# Fitting a minibinder to a Peptoniphilus GntR regulator

The binder covers a surface of a GntR family transcriptional regulator from Peptoniphilus that is built from several helices and the loops beside them. Acidic side chains are plentiful here, interspersed with basic groups and nonpolar patches. The 79-residue minibinder meets this surface with its first and third helices.

Target sequence: MITLAENLYLDLRKRVVAGEWDVGQRINEKELAESLHVSRTPLRKALQEICKEGLLDYTKNFGYHIKLISIDDVNEIYKIRTSLEKLAFKEASKNLTKKSIDDINKILEYSEFAASKKDSESLIKYSNEYNEEIYKLAKMPRLRIIQTGLQNYLSRFRQISFSGDEGDRSRLAVEEHRLILEAMIGKDEAKLNAIIEQHLNRSYEYIVEIVNYENNKAKEMEIEDN

Starting binder: QDIQDLFNRAYRLFLRFRRLRKRGLGPDDPEYRRVRRELKEIIRKLRRAIAESDDEADLFSKRRGRRYAKHFQEYLDEV

The two are predicted to dock like this:
């Protein structure tokens, strides 16, 4: 049974990861408690737990706020992500079966159709299903936990990158997923690693663009609050 | 479409428009005209969704959406 406090923590964590507050934005605890119809004590405990995870910072006389993410942070995260992704896909490749190949092919067919219709919501869904099949095949649950943690720091920016308003980008991502499957079937580790690097570098470049904008928007919005 | 989805789409279009401008493209370019028009339309949709929401759970998404919609529109008005 999940307690009220655990439900509050999970809800707040989901909202922080989704990007409901800007980078560096202070969380107004009074407003948040009122909007959620909870007292400030369980709210503060939930915020403390999220802060311990590194998603929030606490500054004396300012309070809890969204942790700033520097370009150096993005660089480190993507180096780690690339190494772990290569490991996960290599292990998944070892465990491929005819059924798992068929299942992944069906997901890719749905992805290709969604890309042809510029259906962003379906693309996100099928991209998640693709990744779920890979991690299931990799049989590395601790690796999955680590990757998820790293992705949470970037999730607000990743959601923007997934808002599929251009067909070429969506098509390229689905093509890369298909090339990865082909490399896995062929047991071609060098090709698999190269495609993974290319795929993650494209993601990296887009995240850097967003982070650079967010880091500089204070000057562009400097006549705003605070 | 919810406020978060419209926000993410507006943000992505804004970044694309910024890239076109950084490349030196202007109103003579068909892609520039298309992206500018789409950005104006998505900002309008975002503002409408914010105005029509009376859900307290949307408080922070609405506040964020209003700030960014204002900045995206100001960027458009500069050109």
């Amino acid at each position: 049974m999940i307690t009220l406090a655990e439900n509050l923590y999970l809800d707040l964590r989901k909202r922080v990861v989704a990007g409901e507050w800007d980078v560096g934005q202070r969380i107004n605890e009074k407003e948040l408690a009122e909007s959620l119809h909870v007292s400030r004590t369980p709210l503060r405990k939930a915020l403390q737990e999220i802060c311990k995870e590194g998603l929030l910072d606490y500054t004396k006389n300012f309070g809890y706020h969204i942790k700033l993410i520097s370009i150096d942070d993005v660089n480190e995260i993507y180096k780690i992500r690339t190494s772990l992704e290569k490991l996960a896909f290599k292990e998944a490749s070892k465990n491929l079966t005819k059924k798992s190949i068929d299942d992944i092919n069906k997901i890719l067919e749905y992805s290709e159709f969604a890309a042809s219709k510029k259906d962003s919501e379906s693309l996100i869904k099928y991209s998640n299903e693709y990744n779920e099949e890979i991690y299931k095949l990799a049989k590395m649950p601790r690796l999955r936990i680590i990757q998820t943690g790293l992705q949470n720091y970037l999730s607000r920016f990743r959601q923007i990158s997934f808002s599929g308003d251009e067909g070429d980008r969506s098509r390229l991502a689905v093509e890369e997923h298909r090339l990865i499957l082909e490399a896995m079937i062929g047991k071609d580790e060098a090709k698999l690693n190269a495609i993974i690097e290319q795929h993650l570098n494209r993601s990296y470049e887009y995240i850097v663009e967003i982070v650079n904008y967010e880091n500089n928007k204070a000057k562009e919005m400097e006549i705003e609050d605070n | 479409q919810d406020i978060q989805d419209l926000f993410n789409r507006a943000y992505r279009l804004f970044l694309r428009f910024r890239r076109l401008r950084k490349r030196g493209l202007g109103p003579d370019d068909p892609e520039y005209r298309r992206v500018r028009r789409e950005l104006k339309e998505i900002i309008r949709k975002l503002r409408r969704a914010i105005a029509e929401s009376d859900d307290e759970a949307d408080l922070f998404s609405k506040r964020r959406g209003r700030r960014y919609a204002k900045h995206f529109q100001e960027y458009l008005d500069e050109v």

All structures and outcomes described here are computed rather than measured. Each round makes replacements in the best design so far and is compared with that design.

## Round 1: N8Q, R16Y, R18K and R63M

Together, N8Q, R16Y, R18K and R63M compromise predicted affinity. The binder shifts, and its Gln8 hydrogen-bonds to the target's Gln159. However, removing the binder's Arg16 and Arg63 breaks salt bridges to target Glu166 and Glu31, respectively. Lost charge pairing may contribute, but no replacement is isolated, and the design is set aside.

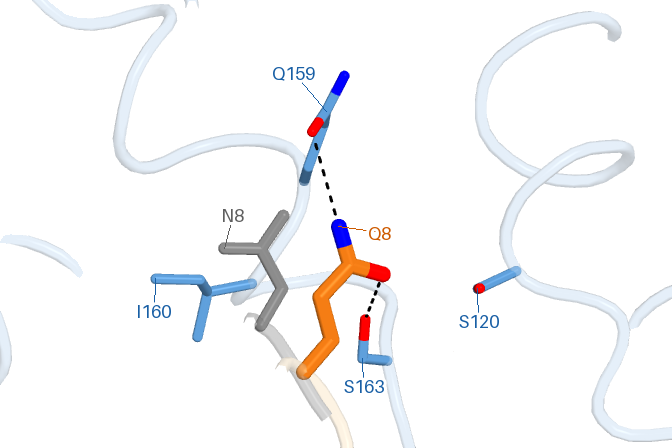
N8Q near target Gln159, Ile160 and Ser163, with the old side chain gray, the new one orange and target residues blue. The close-ups each come from a single predicted structure, whose polar contacts are dashed; a bond that most other predictions lack is treated as absent in the text.

## Round 2: D54P, L59R and Y68R

D54P, L59R and Y68R leave the binder's predicted hold far looser. No reliable binding arrangement emerges. Of the original binder residues, only Tyr68 makes steady contact, hydrogen-bonding to target Asp22 and Glu214. That alone does not identify the cause, and none of the replacements is kept.

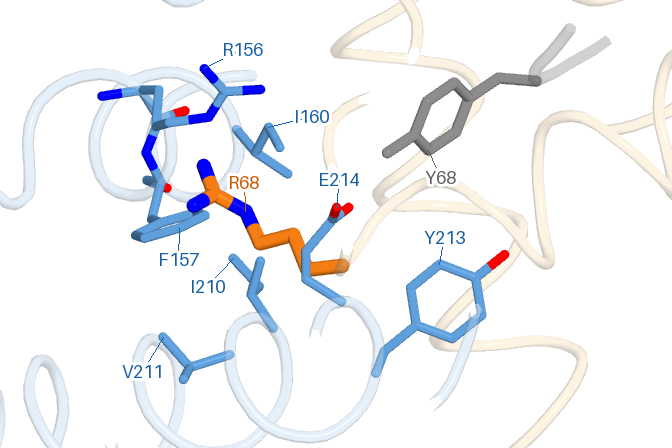
Y68R laid onto the earlier design's pose, near target Arg156, Tyr213 and Glu214.

## Round 3: R67I and Y68F

With R67I and Y68F in place, predicted binding is much weaker, and the binder's placement is uncertain. Isoleucine cannot reproduce the salt bridge from binder Arg67 to target Asp22, while phenylalanine lacks the hydrogen-bonding hydroxyl of Tyr68. Stripping polar partners from this acidic site is a plausible cause.

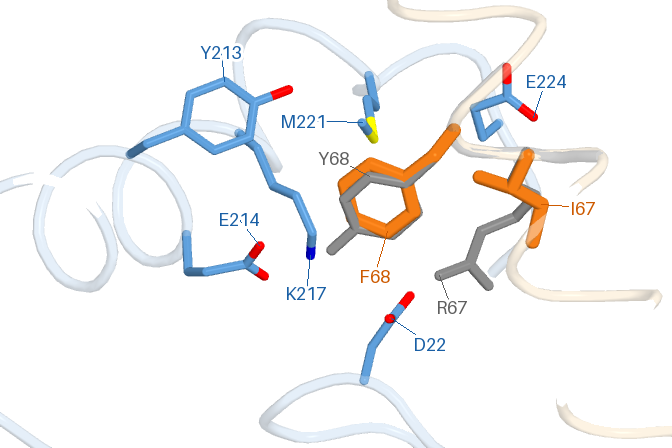
R67I and Y68F laid onto the earlier design's pose, near target Asp22, Glu214 and Lys217.

## Round 4: R9L, F60I and Y68L

The binder bearing R9L, F60I and Y68L is predicted to underperform by a wide margin. Originally, its Arg9 lies against target Ser163 and its Phe60 against Trp21, Glu31 and Leu32. Position 68 again loses its hydrogen-bonding group, but without a trustworthy complex the effects cannot be separated. The starting design stands.

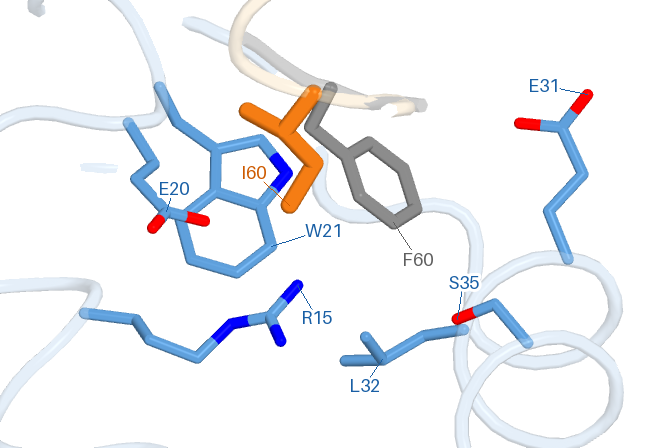
F60I laid onto the earlier design's pose, near target Trp21, Glu31 and Leu32.

## Round 5: Y11I, A57Q, F60N and Y68R

If Y11I, A57Q, F60N and Y68R are introduced, the prediction is improved binding. The binder's Ile11 retains nonpolar contact with target Ile160 and Tyr213, and its Gln57 reaches Ser35 and Leu36. Binder Asn60 exchanges aromatic packing for hydrogen bonds to target Gln25 and the Glu20 backbone, while Arg68 forms salt bridges to Asp22 and Glu214.

All four are carried forward. Y68R also appears in round 2, so its companions evidently matter.

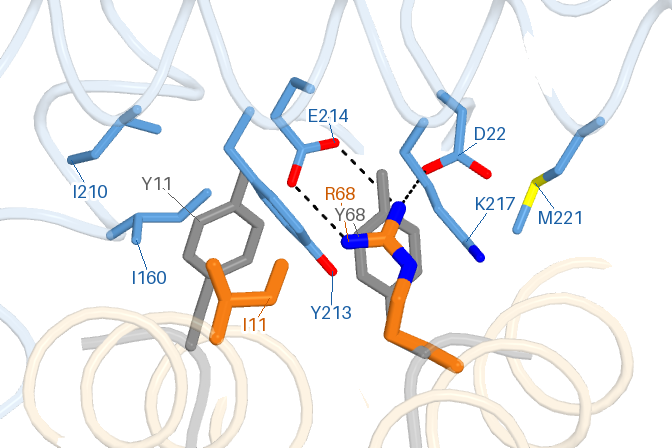
Y11I and Y68R near target Asp22, Ile160, Tyr213 and Glu214.

## Round 6: R9K, F14N, R16E and R67I

The combination of R9K, F14N, R16E and R67I severely compromises predicted affinity, leaving no dependable model of the complex. The binder gives up the Phe14 ring against target Tyr213 and the Arg67 salt bridge, by now made with target Asp225. Its Glu16 could also repel target Glu166. Any of these may contribute.

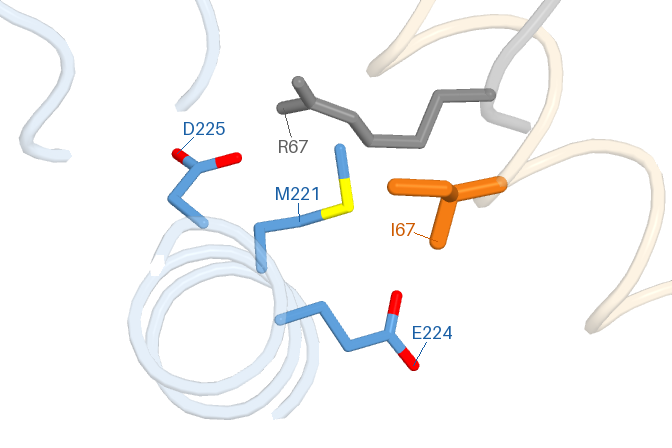
R67I near target Met221, Glu224 and Asp225.

## Round 7: L59R

L59R leaves the predicted hold about as it was. The binder's Leu59 already touches target Glu31, and arginine adds a salt bridge. The cost of drawing charged groups out of water may offset their attraction. Leucine stays.

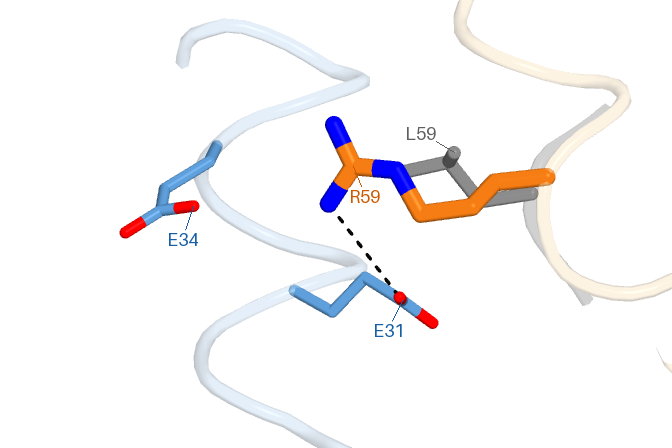
L59R near target Glu31 and Glu34.

## Round 8: R12H, R19Y and R64Y

With R12H, R19Y and R64Y in place, predicted binding is far weaker, and no convincing placement is found. Previously, binder Arg12 pairs with target Glu166, Arg19 with Glu166 and Glu209, and Arg64 with Asp22. Removing so much complementary charge at once probably hurts, though the individual costs are unresolved.

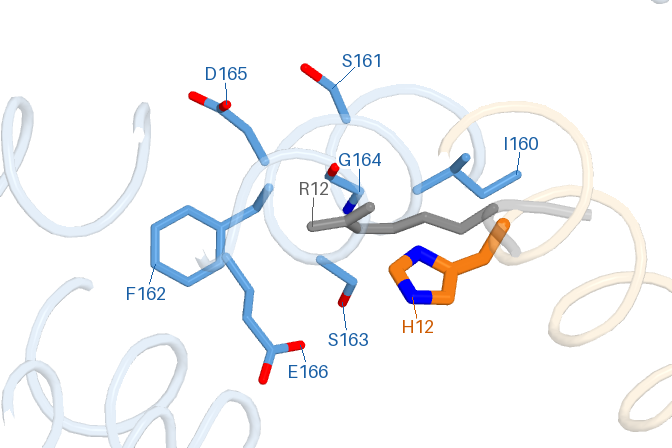
R12H beside the target's Ile160 to Glu166 segment.

## Round 9: N60Y

The binder bearing N60Y is predicted to fall far short of the best design so far. Tyrosine rests on target Trp21 and hydrogen-bonds to the Asn28 backbone, but forfeits asparagine's bonds to Glu20 and Gln25. This single replacement suggests that a compact amide suits the site better than a bulky ring in this arrangement.

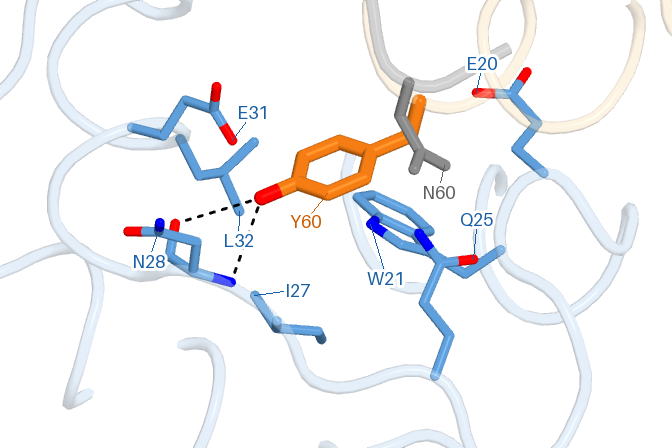
N60Y near target Glu20, Trp21, Gln25 and Asn28.

## Round 10: E56P and H71E

If E56P and H71E are introduced, binding is expected to improve. Binder Pro56 stays against target Ser35, although the former hydrogen bond to His37 disappears. Binder Glu71 replaces histidine's hydrogen bond to target Lys217 with a salt bridge and also hydrogen-bonds to Tyr213, which binder Phe72 now touches. An acid beside a lysine is a plausible gain, but the credit belongs to the pair, and both are kept.

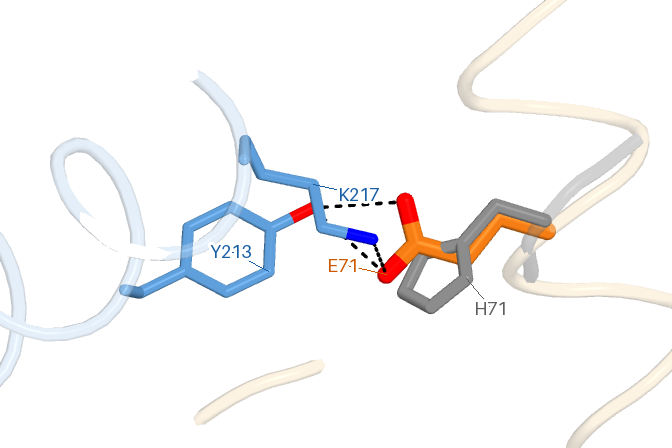
H71E near target Tyr213 and Lys217.

## Round 11: L6F

The L6F replacement spares predicted affinity. Neither side chain at this helix 1 position makes lasting contact with the target, which probably explains the indifference. Leucine remains.

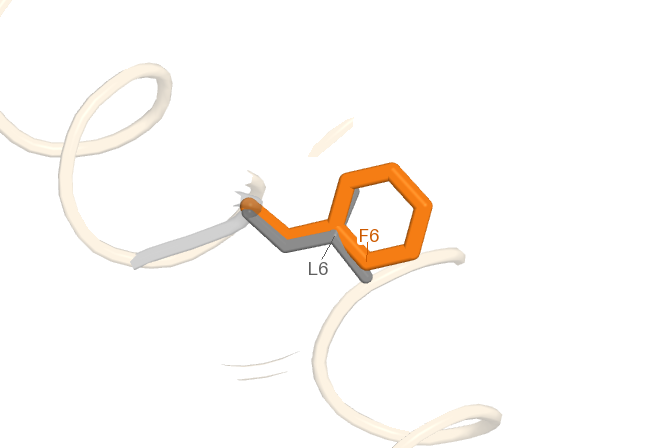
L6F, with no target residue close enough to be drawn.

## Round 12: R16Q

R16Q tightens the predicted hold and is carried forward. Glutamine still lies against target Glu166 but loses arginine's hydrogen bond to the Asp165 backbone. The backbone of binder Asn8 gains a hydrogen bond to target Ser163, while binder Arg12 loses its salt bridge to Glu166. These mixed changes do not clearly explain the gain.

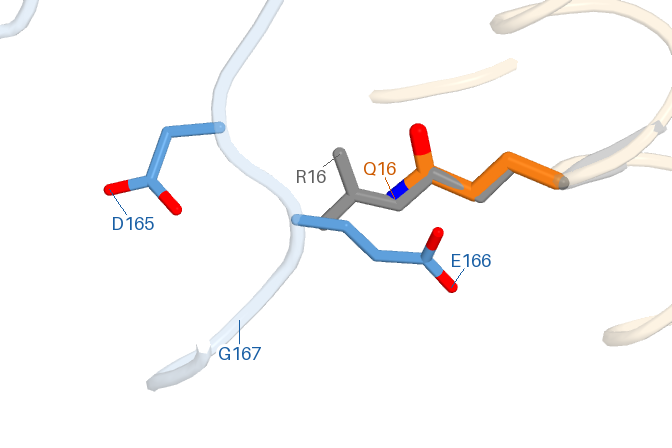
R16Q near target Asp165, Glu166 and Gly167.

## Round 13: Q4L, F7L and L59R

With Q4L, F7L and L59R in place, predicted binding is stronger, and all three are retained. Binder Leu4 covers target Ala18 and Gly19 as well as Glu20, the residue glutamine touched. Binder Leu7 makes no steady contact, and Arg59 again pairs with target Glu31. Since L59R alone makes little difference in round 7, the wider packing of Leu4 is an attractive, unproven explanation.

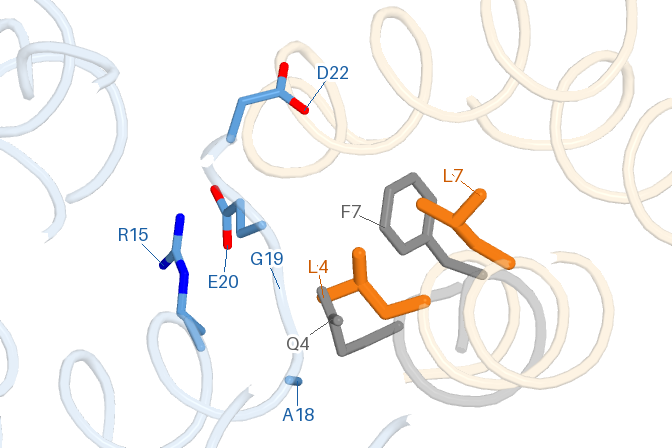
Q4L and F7L near target Ala18, Gly19, Glu20 and Asp22.

## Round 14: R12Q and R59Y

The binder bearing R12Q and R59Y is predicted to perform like the best design so far. Its Gln12 still touches target Gly164 but lacks the Glu166 salt bridge that Arg12 had regained. Its Tyr59 loses hold of target Glu31. These charge pairs appear dispensable here, although the unchanged design continues.

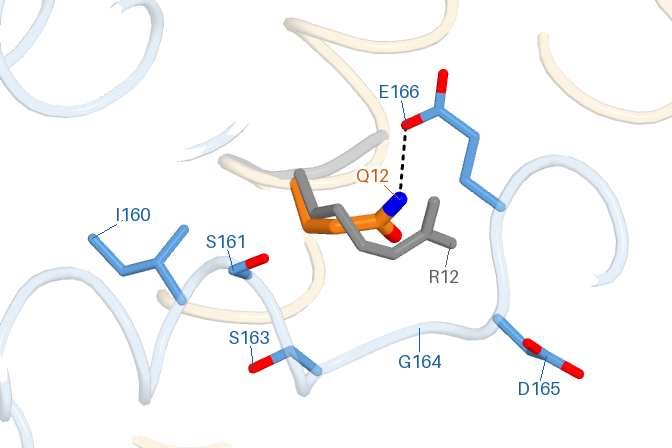
R12Q near target Ser163, Gly164 and Glu166.

## Round 15: L4I and R64N

If L4I and R64N are introduced, the prediction is impaired binding. Binder Ile4 no longer touches target Gly19. Binder Asn64 hydrogen-bonds to target Gln25 and the Glu20 backbone, but gives up arginine's salt bridges to Asp22 and Glu214 and its packing on Trp21. The short, neutral amide seems a poor substitute, though Ile4 may share the cost.

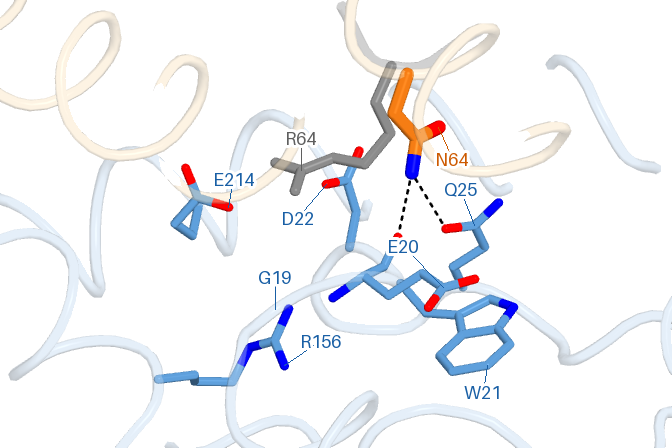
R64N near target Trp21, Asp22, Gln25 and Glu214.

## Round 16: F14W

The F14W replacement compromises predicted affinity. Tryptophan lies against target Tyr213 as phenylalanine does, but binder Arg68 and Glu71 stop packing on that tyrosine. The larger ring may disturb their shared fit around it.

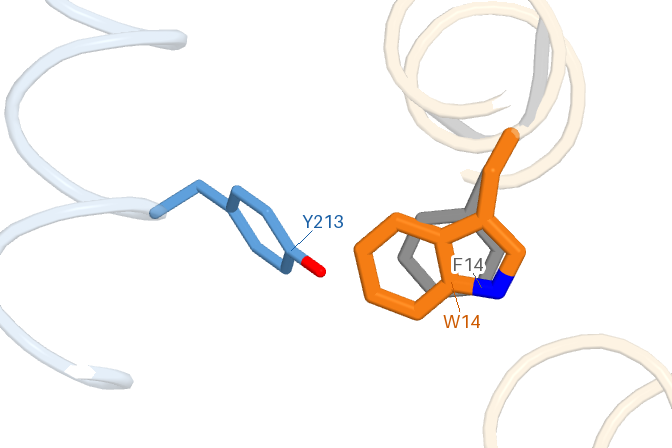
F14W beside target Tyr213.

## Round 17: I11L, R64L and R68K

I11L, R64L and R68K leave the predicted hold much looser. Binder Leu11 preserves isoleucine's contacts, and Lys68 keeps a hydrogen bond to target Tyr213 while losing arginine's packing there and on Lys217. Binder Leu64 touches target Asp22 but cannot pair with its charge. As in rounds 8 and 15, a setback accompanies the removal of Arg64, though never in isolation.

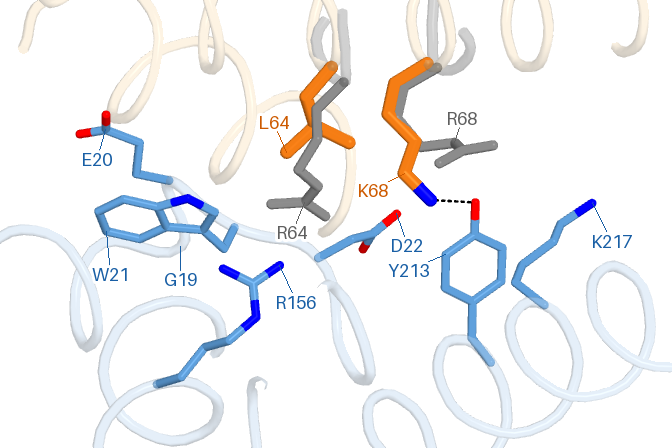
R64L and R68K near target Asp22, Tyr213 and Lys217.

## Round 18: R9V and L15F

With R9V and L15F in place, predicted binding is far weaker. Both keep their target partners: Ser163 for binder Val9, and Glu209, Ile210 and Tyr213 for Phe15. Yet binder residues 11, 12 and 16 lose packing contacts. The larger ring may displace helix 1, or valine's poor helix propensity may unsettle it.

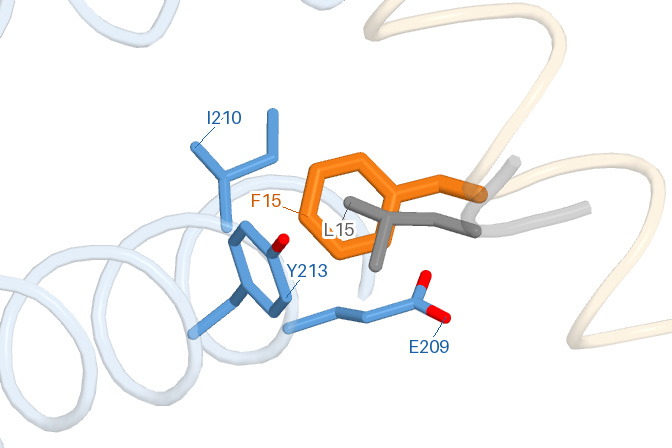
L15F near target Glu209, Ile210 and Tyr213.

## What the target wants from a binder

The best design overall comes from round 13, with a confidently modelled interface and far better predicted binding than the start. It carries Q4L, F7L, Y11I, R16Q, E56P, A57Q, L59R, F60N, Y68R and H71E.

Final binder: QDILDLLNRAIRLFLQFRRLRKRGLGPDDPEYRRVRRELKEIIRKLRRAIAESDDPQDRNSKRRGRRRAKEFQEYLDEV

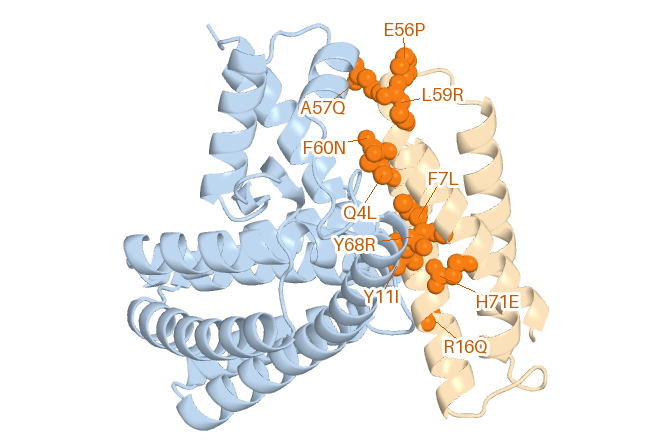
The final complex, with the target pale blue, the binder pale orange and side chains that differ from the start as orange spheres.

On helix 1, the predictions favor moderately sized nonpolar side chains: Ile11, Phe14 and Leu15 around the target's Tyr213, and Leu4 over its Ala18 to Glu20 stretch. At binder position 16 they prefer glutamine to arginine, while Arg19 pairs with target Glu166 and Glu209.

On helix 3, they favor precisely placed polar groups. The binder's Gln57 meets target Arg15 and Ser35, and its small Asn60 bonds to Gln25. Its Arg64 bridges target Asp22 and Glu214, Arg67 pairs with Glu224, and Arg68 and Glu71 meet Tyr213 and Lys217.

The clearest things to avoid are tryptophan at binder position 14 and tyrosine at 60. Combined replacements also argue against phenylalanine at 15, uncharged residues at 64 or 67, and nonpolar ones at 68. Positions 6 and 59 appear tolerant, and 12 can take glutamine, so a salt bridge alone is no guarantee of stronger predicted binding.